A helical minibinder against 5-carboxymethyl-2-hydroxymuconate isomerase

The starting design was a 78-residue helical minibinder that lay across helices and an adjoining loop of its target, 5-carboxymethyl-2-hydroxymuconate isomerase from Paracoccaceae. All structures and effects on binding described here came from computation rather than experiment.

Target sequence: MANVKFFIDAALMREKDAALDGLLAQTRALLCARLDIPEAACQFVAIGVRSLADQPAVNIEISLLPKPDRTAEKLRSLCEDARDIATRILSAHTAVRCAQLDAATYIAIK

Starting binder sequence: HGYRERARRMEAFLRFVEEKNAQYGLGAQRRVAAEALELLRRLARNPDDADAQRRLERYSFALRVFKGDLYASYMRPR

Co-folded model of the target and the binder:
Amino acid sequence: MANVKFFIDAALMREKDAALDGLLAQTRALLCARLDIPEAACQFVAIGVRSLADQPAVNIEISLLPKPDRTAEKLRSLCEDARDIATRILSAHTAVRCAQLDAATYIAIK
Amino acid sequence: HGYRERARRMEAFLRFVEEKNAQYGLGAQRRVAAEALELLRRLARNPDDADAQRRLERYSFALRVFKGDLYASYMRPR
């Protein structure tokens, strides 16, 4: 399970509209390979937002369940790679945040 | 199949990506290729490893998607 939200400055999102499908597809392929997750267990969305001019125009939030092989080093490496992909595709400063959910309390209804 | 031959080809691809990384920022591609290479080497030693086969399929898909991006972004022939 993984839930990935791209918060993208609304003007940038309009400017780069044609690149969004590729961004989502590449990031999903990266995450599914690195974390050994089937694509059907993931949700990826891009969300246009109003952002402050002195903040990164792209902020990626990654929520996932912990597993023993999802070490801090692996997750940091994944976040760096996700940042690099978005920075390159959108030509914009990108921040990434990854949070591991508590499996005992997490609820998803599909 | 031919995991040993595929590993050699992945080694060549990884060297290409490493050479271009400083110019084009290919850290994600480099890391995925390196991990795929490790899977190929494991499969060359044990071809019946179903876990490694499944994981290699995911990495192979990611690399095909990345090659499209690399092609679109930095090396656009027409």

On binder helix 2, A28 rested against target D81 and I85, while R31 formed a salt bridge with target D81 and E35 formed one with target R34. On helix 3, R54, R55 and R58 converged on the target's loop aspartate D36. Further along, Y59, F61, A62, V65 and F66 covered the target helix between Q26 and R34. Helix 4 reached target R88 through the binder's D69 and Y74. Below, residues belong to the binder unless assigned to the target, and each variant was made from, and compared with, the best design so far.

1. A28S+R31I was predicted to be severely damaging. The variant could not be placed reliably on the target. Isoleucine could not reproduce the salt bridge from R31 to target D81, and serine introduced a hydroxyl where a methyl had met target I85. Either change could have been responsible.

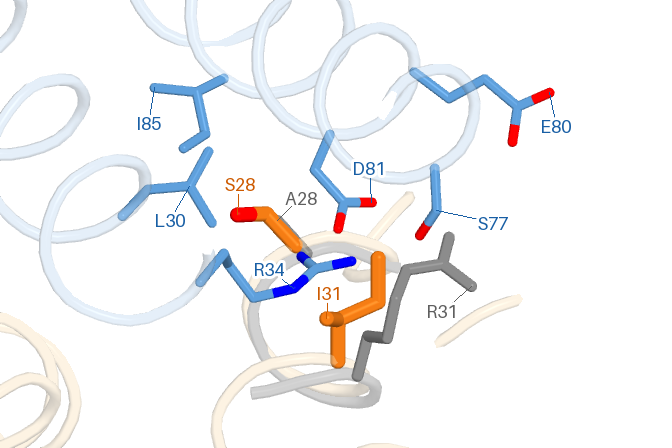
R31I and A28S on the earlier pose near target R34, D81 and I85, with old side chains gray, new ones orange and target residues blue. These views use one predicted model apiece and draw its polar contacts as dashes; the text goes by what most predictions agree on, which may be fewer bonds.

2. R58E+S73G was also predicted to be strongly damaging, leaving no dependable binding mode. S73 had made no lasting target contact, whereas R58 had paired with target D36 and hydrogen-bonded to the backbone of target I37. Charge reversal beside the aspartate was the likelier cause.

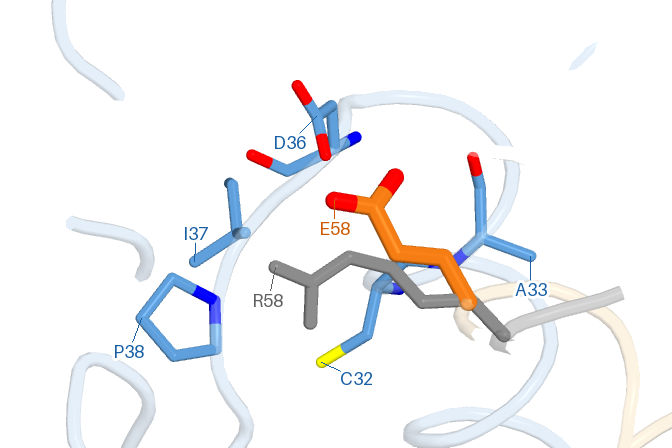
R58E overlaid on the earlier pose, beside target D36, I37 and P38.

3. For Y24M+R58E+F61Y, the predicted effect was severely damaging, and the binder's position became uncertain. Y24 had only grazed target R88, and F61 had lain against target A29. The recurring charge reversal could have accounted for the result, so little could be inferred about the other substitutions.

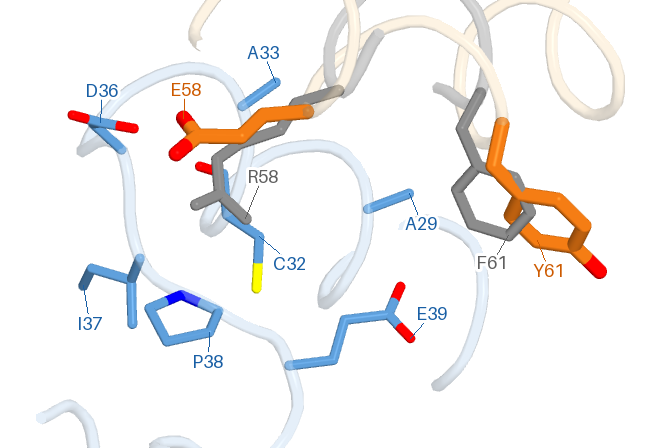
R58E and F61Y on the earlier pose, with target A29, A33 and D36.

4. R55H+Y59H+F66S was predicted to be highly damaging, with no reliable complex. Histidine, short and mostly neutral, was unlikely to preserve the salt bridge from R55 to target D36. The variant also gave up the rings that had covered target A33 and R34 (Y59) and target Q26 and I85 (F66).

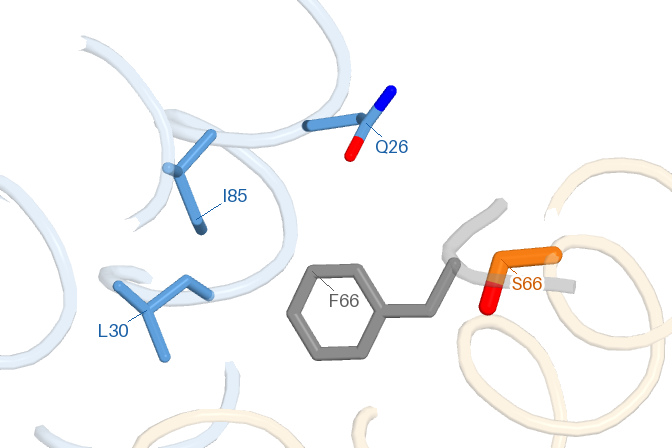
F66S on the earlier pose, facing target Q26, L30 and I85.

5. A strongly damaging effect was predicted for A28G+F66I+S73T, which found no settled placement. Both A28 and F66 had touched target I85, while S73 had no steady partner. Thinner nonpolar cover over that isoleucine, or a helix loosened by glycine, may have contributed.

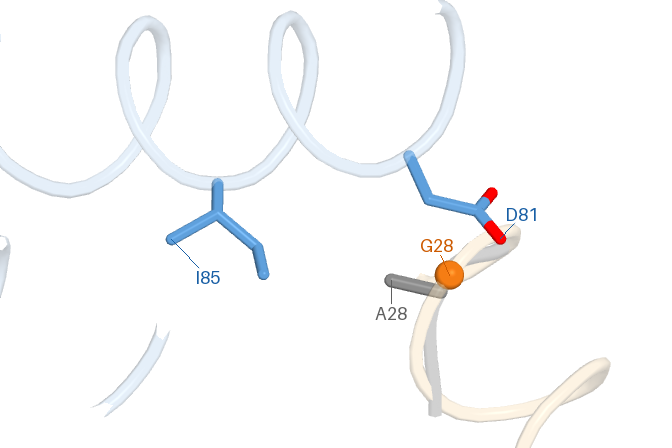
A28G on the earlier pose, opposite target D81 and I85.

6. L56A+F61Y was predicted to be advantageous and became the best design so far. Y61 lay against target A29 as phenylalanine had, and position 56 made no sustained target contact before or after. The contacts did not explain the gain, and neither substitution could be credited alone. Both were carried forward.

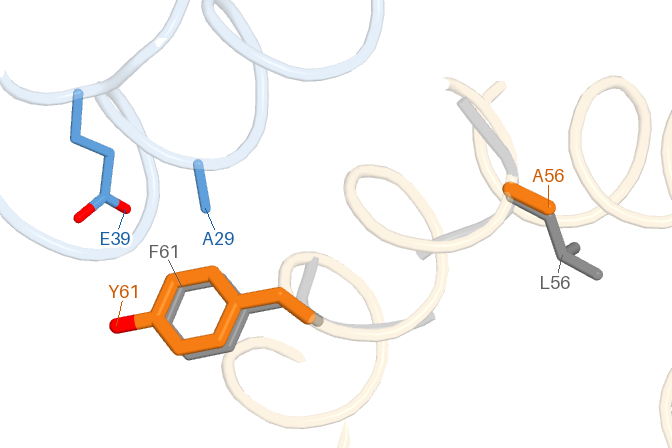
F61Y and L56A, shown with target A29 and E39.

7. A28I+Q29D+V65Y was predicted to be severely damaging and gave no trustworthy arrangement. A28 had fitted against target D81 and I85, and V65 against target A25, Q26 and A29, so larger side chains may have crowded both sites. Q29 had been only marginally involved.

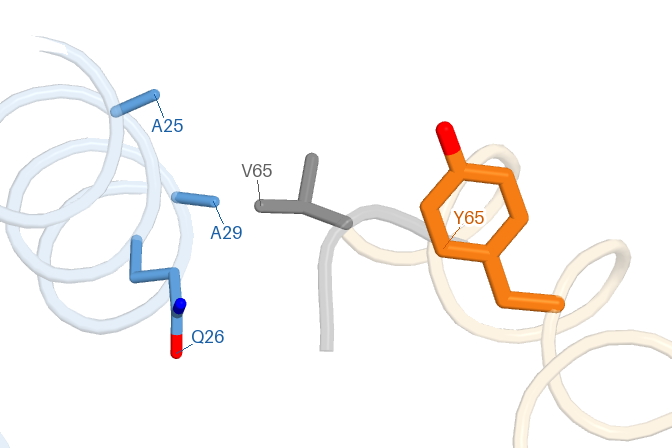
V65Y overlaid on the earlier pose, against target A25, Q26 and A29.

8. L26T+R31T+A62Y was predicted to be damaging, and the binder shifted. T31 hydrogen-bonded to target D81 but lacked arginine's salt bridges to target E80 and D81. Y62 reached target Q26 and L30, and T26 skimmed the surface, while R55 lost its salt bridges to target D36 and D69. The added packing apparently did not repay the lost charge pairs.

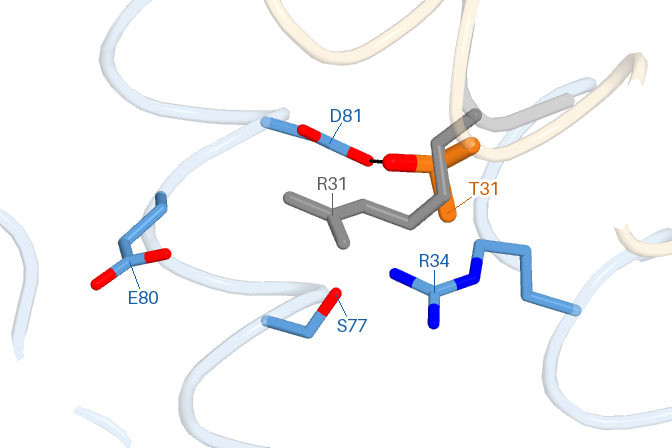
R31T among target R34, S77, E80 and D81.

9. With R54Y+R58A, the predicted effect was strongly damaging, and no binding mode could be trusted. Both arginines had formed salt bridges with target D36. Their removal suggested that this loop needed positive partners, beyond the mere absence of a repelling glutamate.

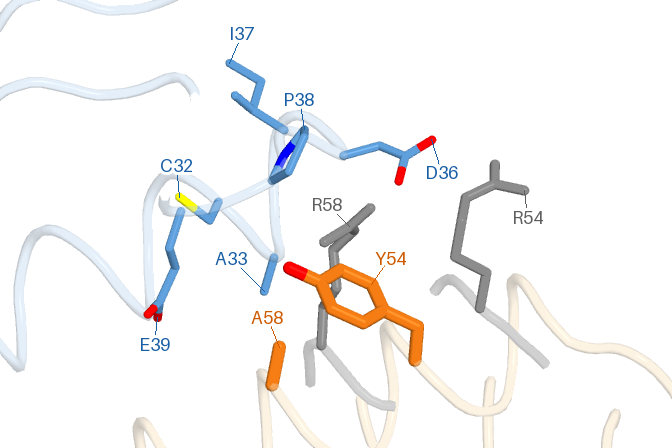
R58A and R54Y near target A33, D36 and P38.

10. R6L+A50E+K67F was predicted to be advantageous, and all three substitutions were carried forward in the best design so far. None of these positions touched the target steadily, before or after. Elsewhere, the Y24 backbone gained a hydrogen bond to target R88, and R31 exchanged packing against target R34 and S77 for a hydrogen bond to that serine. The benefit was presumably indirect, and its source remained unresolved.

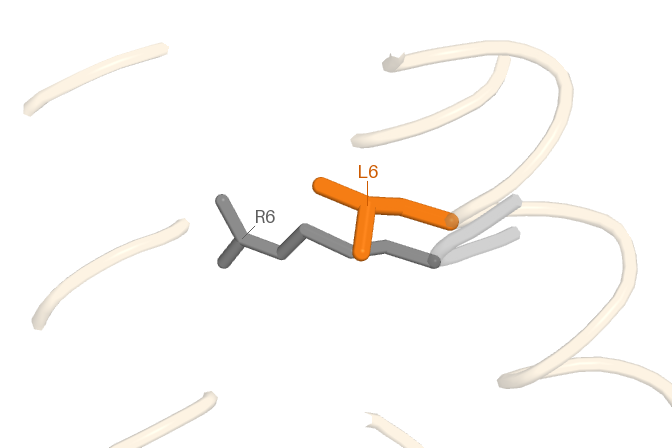
R6L, with no target residue near enough to be drawn.

11. L26V+E35D was predicted to be damaging. Position 26 still only brushed target R88. The shorter D35 kept the salt bridge to target R34 but no longer packed against it, hinting that reach mattered as well as charge. The hydrogen bonds to target R88 and S77 also disappeared.

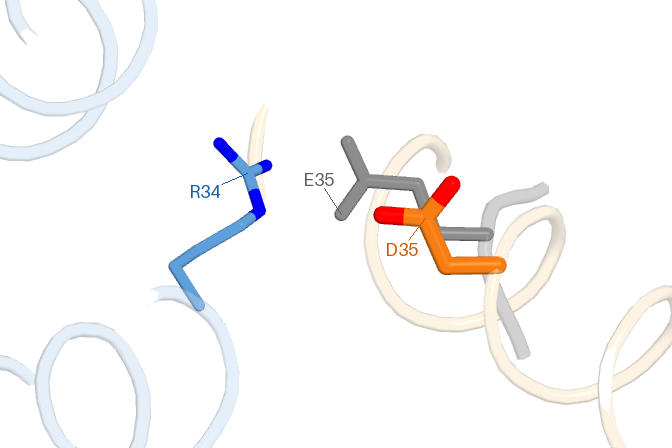
E35D beside target R34.

12. A damaging effect was likewise predicted for Y24R+R31L. Leucine leaned on target R34 but could form neither the salt bridge to target D81 nor the hydrogen bond to target S77. R24 lost the backbone hydrogen bond to target R88. Any relief of repulsion between R31 and target R34 seemed insufficient to offset these losses.

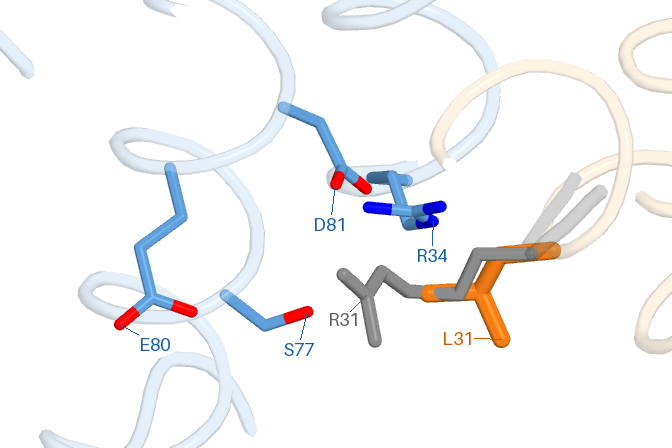
R31L facing target R34, S77, E80 and D81.

13. R31Q+R55H was predicted to be severely damaging, leaving the complex poorly defined. R31 had paired with target D81, and R55 with target D36 and D69. Removing both positive charges probably weakened two separate anchors at once.

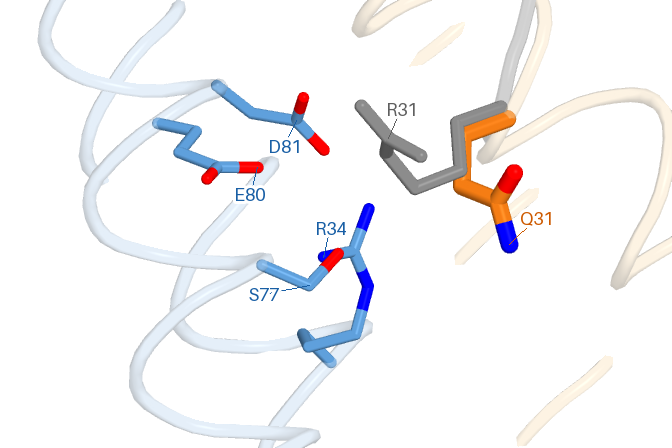
R31Q on the earlier pose, with target R34, S77, E80 and D81.

14. Y24V+Q29L+R58I was predicted to be highly damaging, and the binder could not be positioned with confidence. Y24 had bonded to target R88 through its backbone, and Q29 had made only glancing contacts. Loss of the salt bridge from R58 to target D36 was therefore the most plausible explanation, although it was not isolated.

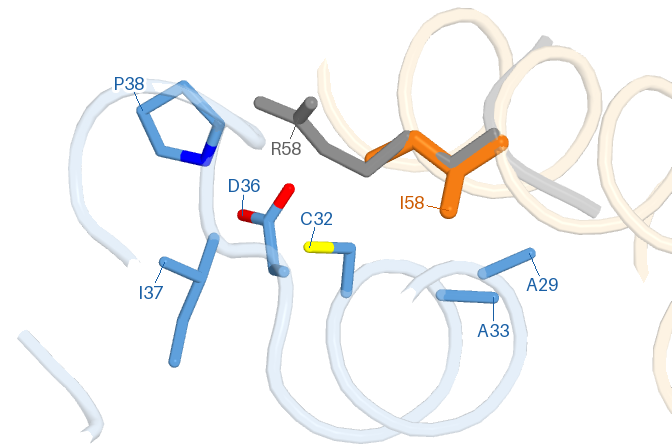
R58I on the earlier pose, near target A33, D36 and P38.

15. For L26Q+R31G+Y59I, the predicted effect was strongly damaging. I59 retained contact with target A33, but Q26 had no steady partner, and glycine abolished the links from position 31 to target S77 and D81. The Y24 hydrogen bond to target R88 and the R55 salt bridge to target D69 were lost too, suggesting a wider loosening.

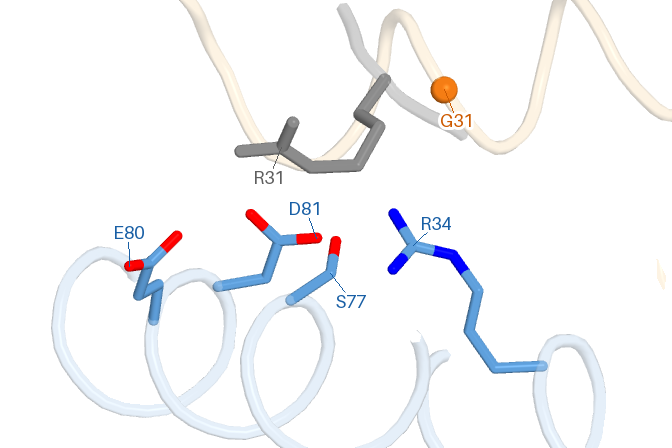
R31G opposite target R34, S77, E80 and D81.

16. A62V+V65E was predicted to be severely damaging. V62 added contact with target L30, but F66 lost its own contact there. E65 scarcely met target A25, Q26 and A29, against which valine had nestled. A carboxylate probably suited this largely nonpolar patch poorly, and extra bulk at position 62 may have compounded the problem.

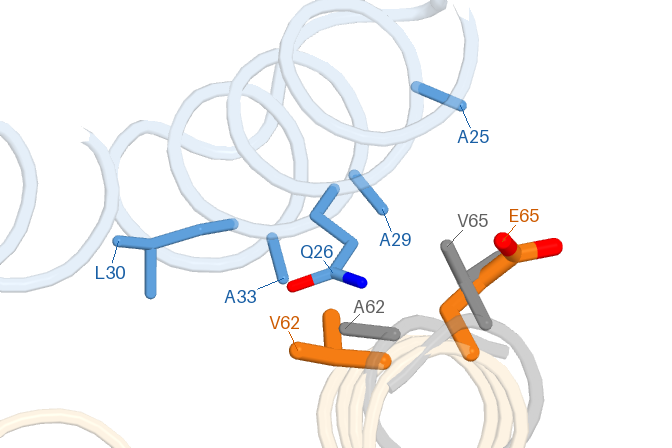
V65E and A62V along target A25, Q26, A29 and L30.

17. A highly damaging effect was predicted for A28L+Q29Y+R31Q. L28 still rested on target D81 and I85, and Y29 gained a hydrogen bond to target Q26. However, neutral Q31 only grazed target R34, S77 and D81, again pointing to the value of arginine's charge and length.

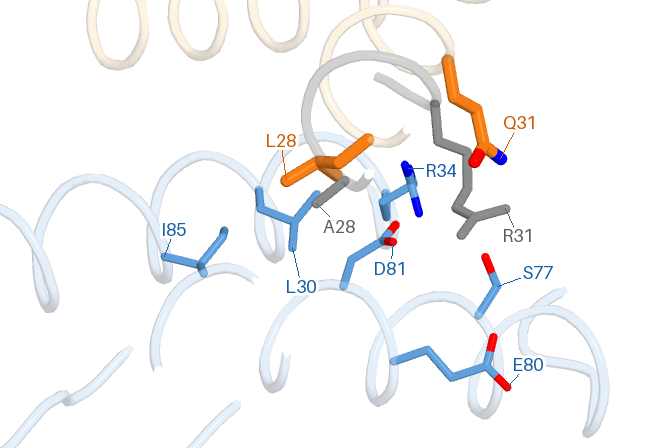
R31Q and A28L near target R34, S77, D81 and I85.

18. A28L+V32L was predicted to be damaging. Both leucines kept their predecessors' neighbors, yet the hydrogen bonds to target R88 and S77 were lost, as was the contact between F66 and target L30. The bulkier face of helix 2 may have prevented close seating.

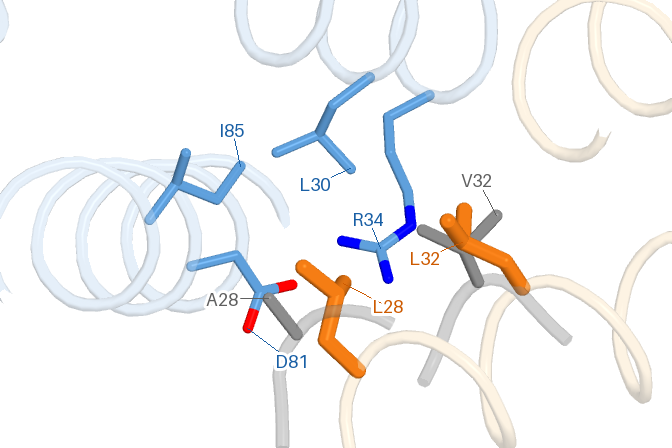
A28L and V32L with target L30, R34, D81 and I85.

19. L26Y+R58L+Y59D was predicted to be strongly damaging and yielded no credible placement. L26 had been peripheral, but R58 had paired with target D36 and, like Y59, covered target A33. Removing a positive charge and adding a negative one probably made helix 3 a poor match for the acidic loop.

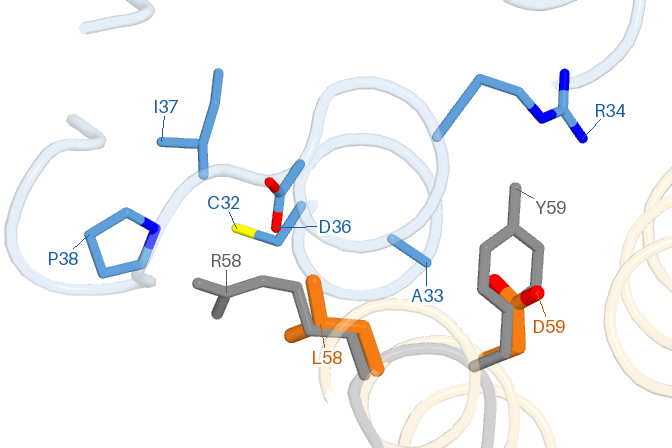
R58L and Y59D on the earlier pose, beside target A33, R34 and D36.

The best design overall was variant 10, which carried R6L+A50E+L56A+F61Y+K67F. Together these substitutions were predicted to be strongly advantageous relative to the start, and the interface was modelled with confidence.

Final binder sequence: HGYRELARRMEAFLRFVEEKNAQYGLGAQRRVAAEALELLRRLARNPDDEDAQRRAERYSYALRVFFGDLYASYMRPR

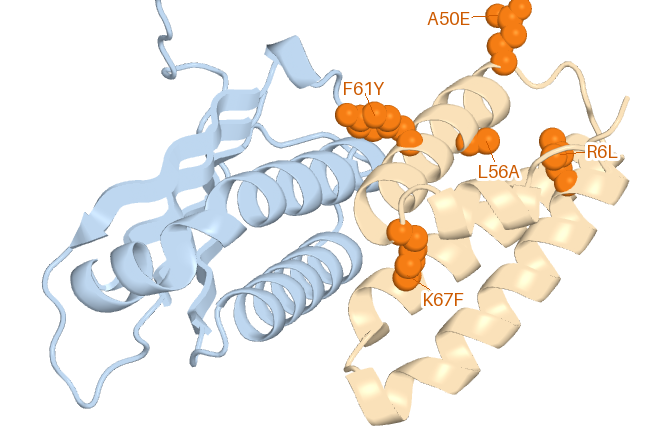
The final complex, with the target pale blue, the binder pale orange and side chains that differ from the start as orange spheres.

The predictions favored a binder that met the target's acidic sites with arginines: R54, R55 and R58 around target D36, and R31 at target D81 and S77. Every variant replacing R31 or R58 fared worse, although each also carried other substitutions. Glutamate at position 35 complemented target R34, and the Y24 backbone engaged target R88. Against the target helices, the preferred pattern was alanine at positions 28 and 62, a compact nonpolar valine at 65, and aromatic rings at 59, 61 and 66. The gains came from variants that preserved this pattern and mostly changed residues outside the interface. The predictions argued against neutralizing or reversing the arginine charges, adding bulk at positions 28, 62 or 65, placing acids at 59 or 65, and removing the ring at 66.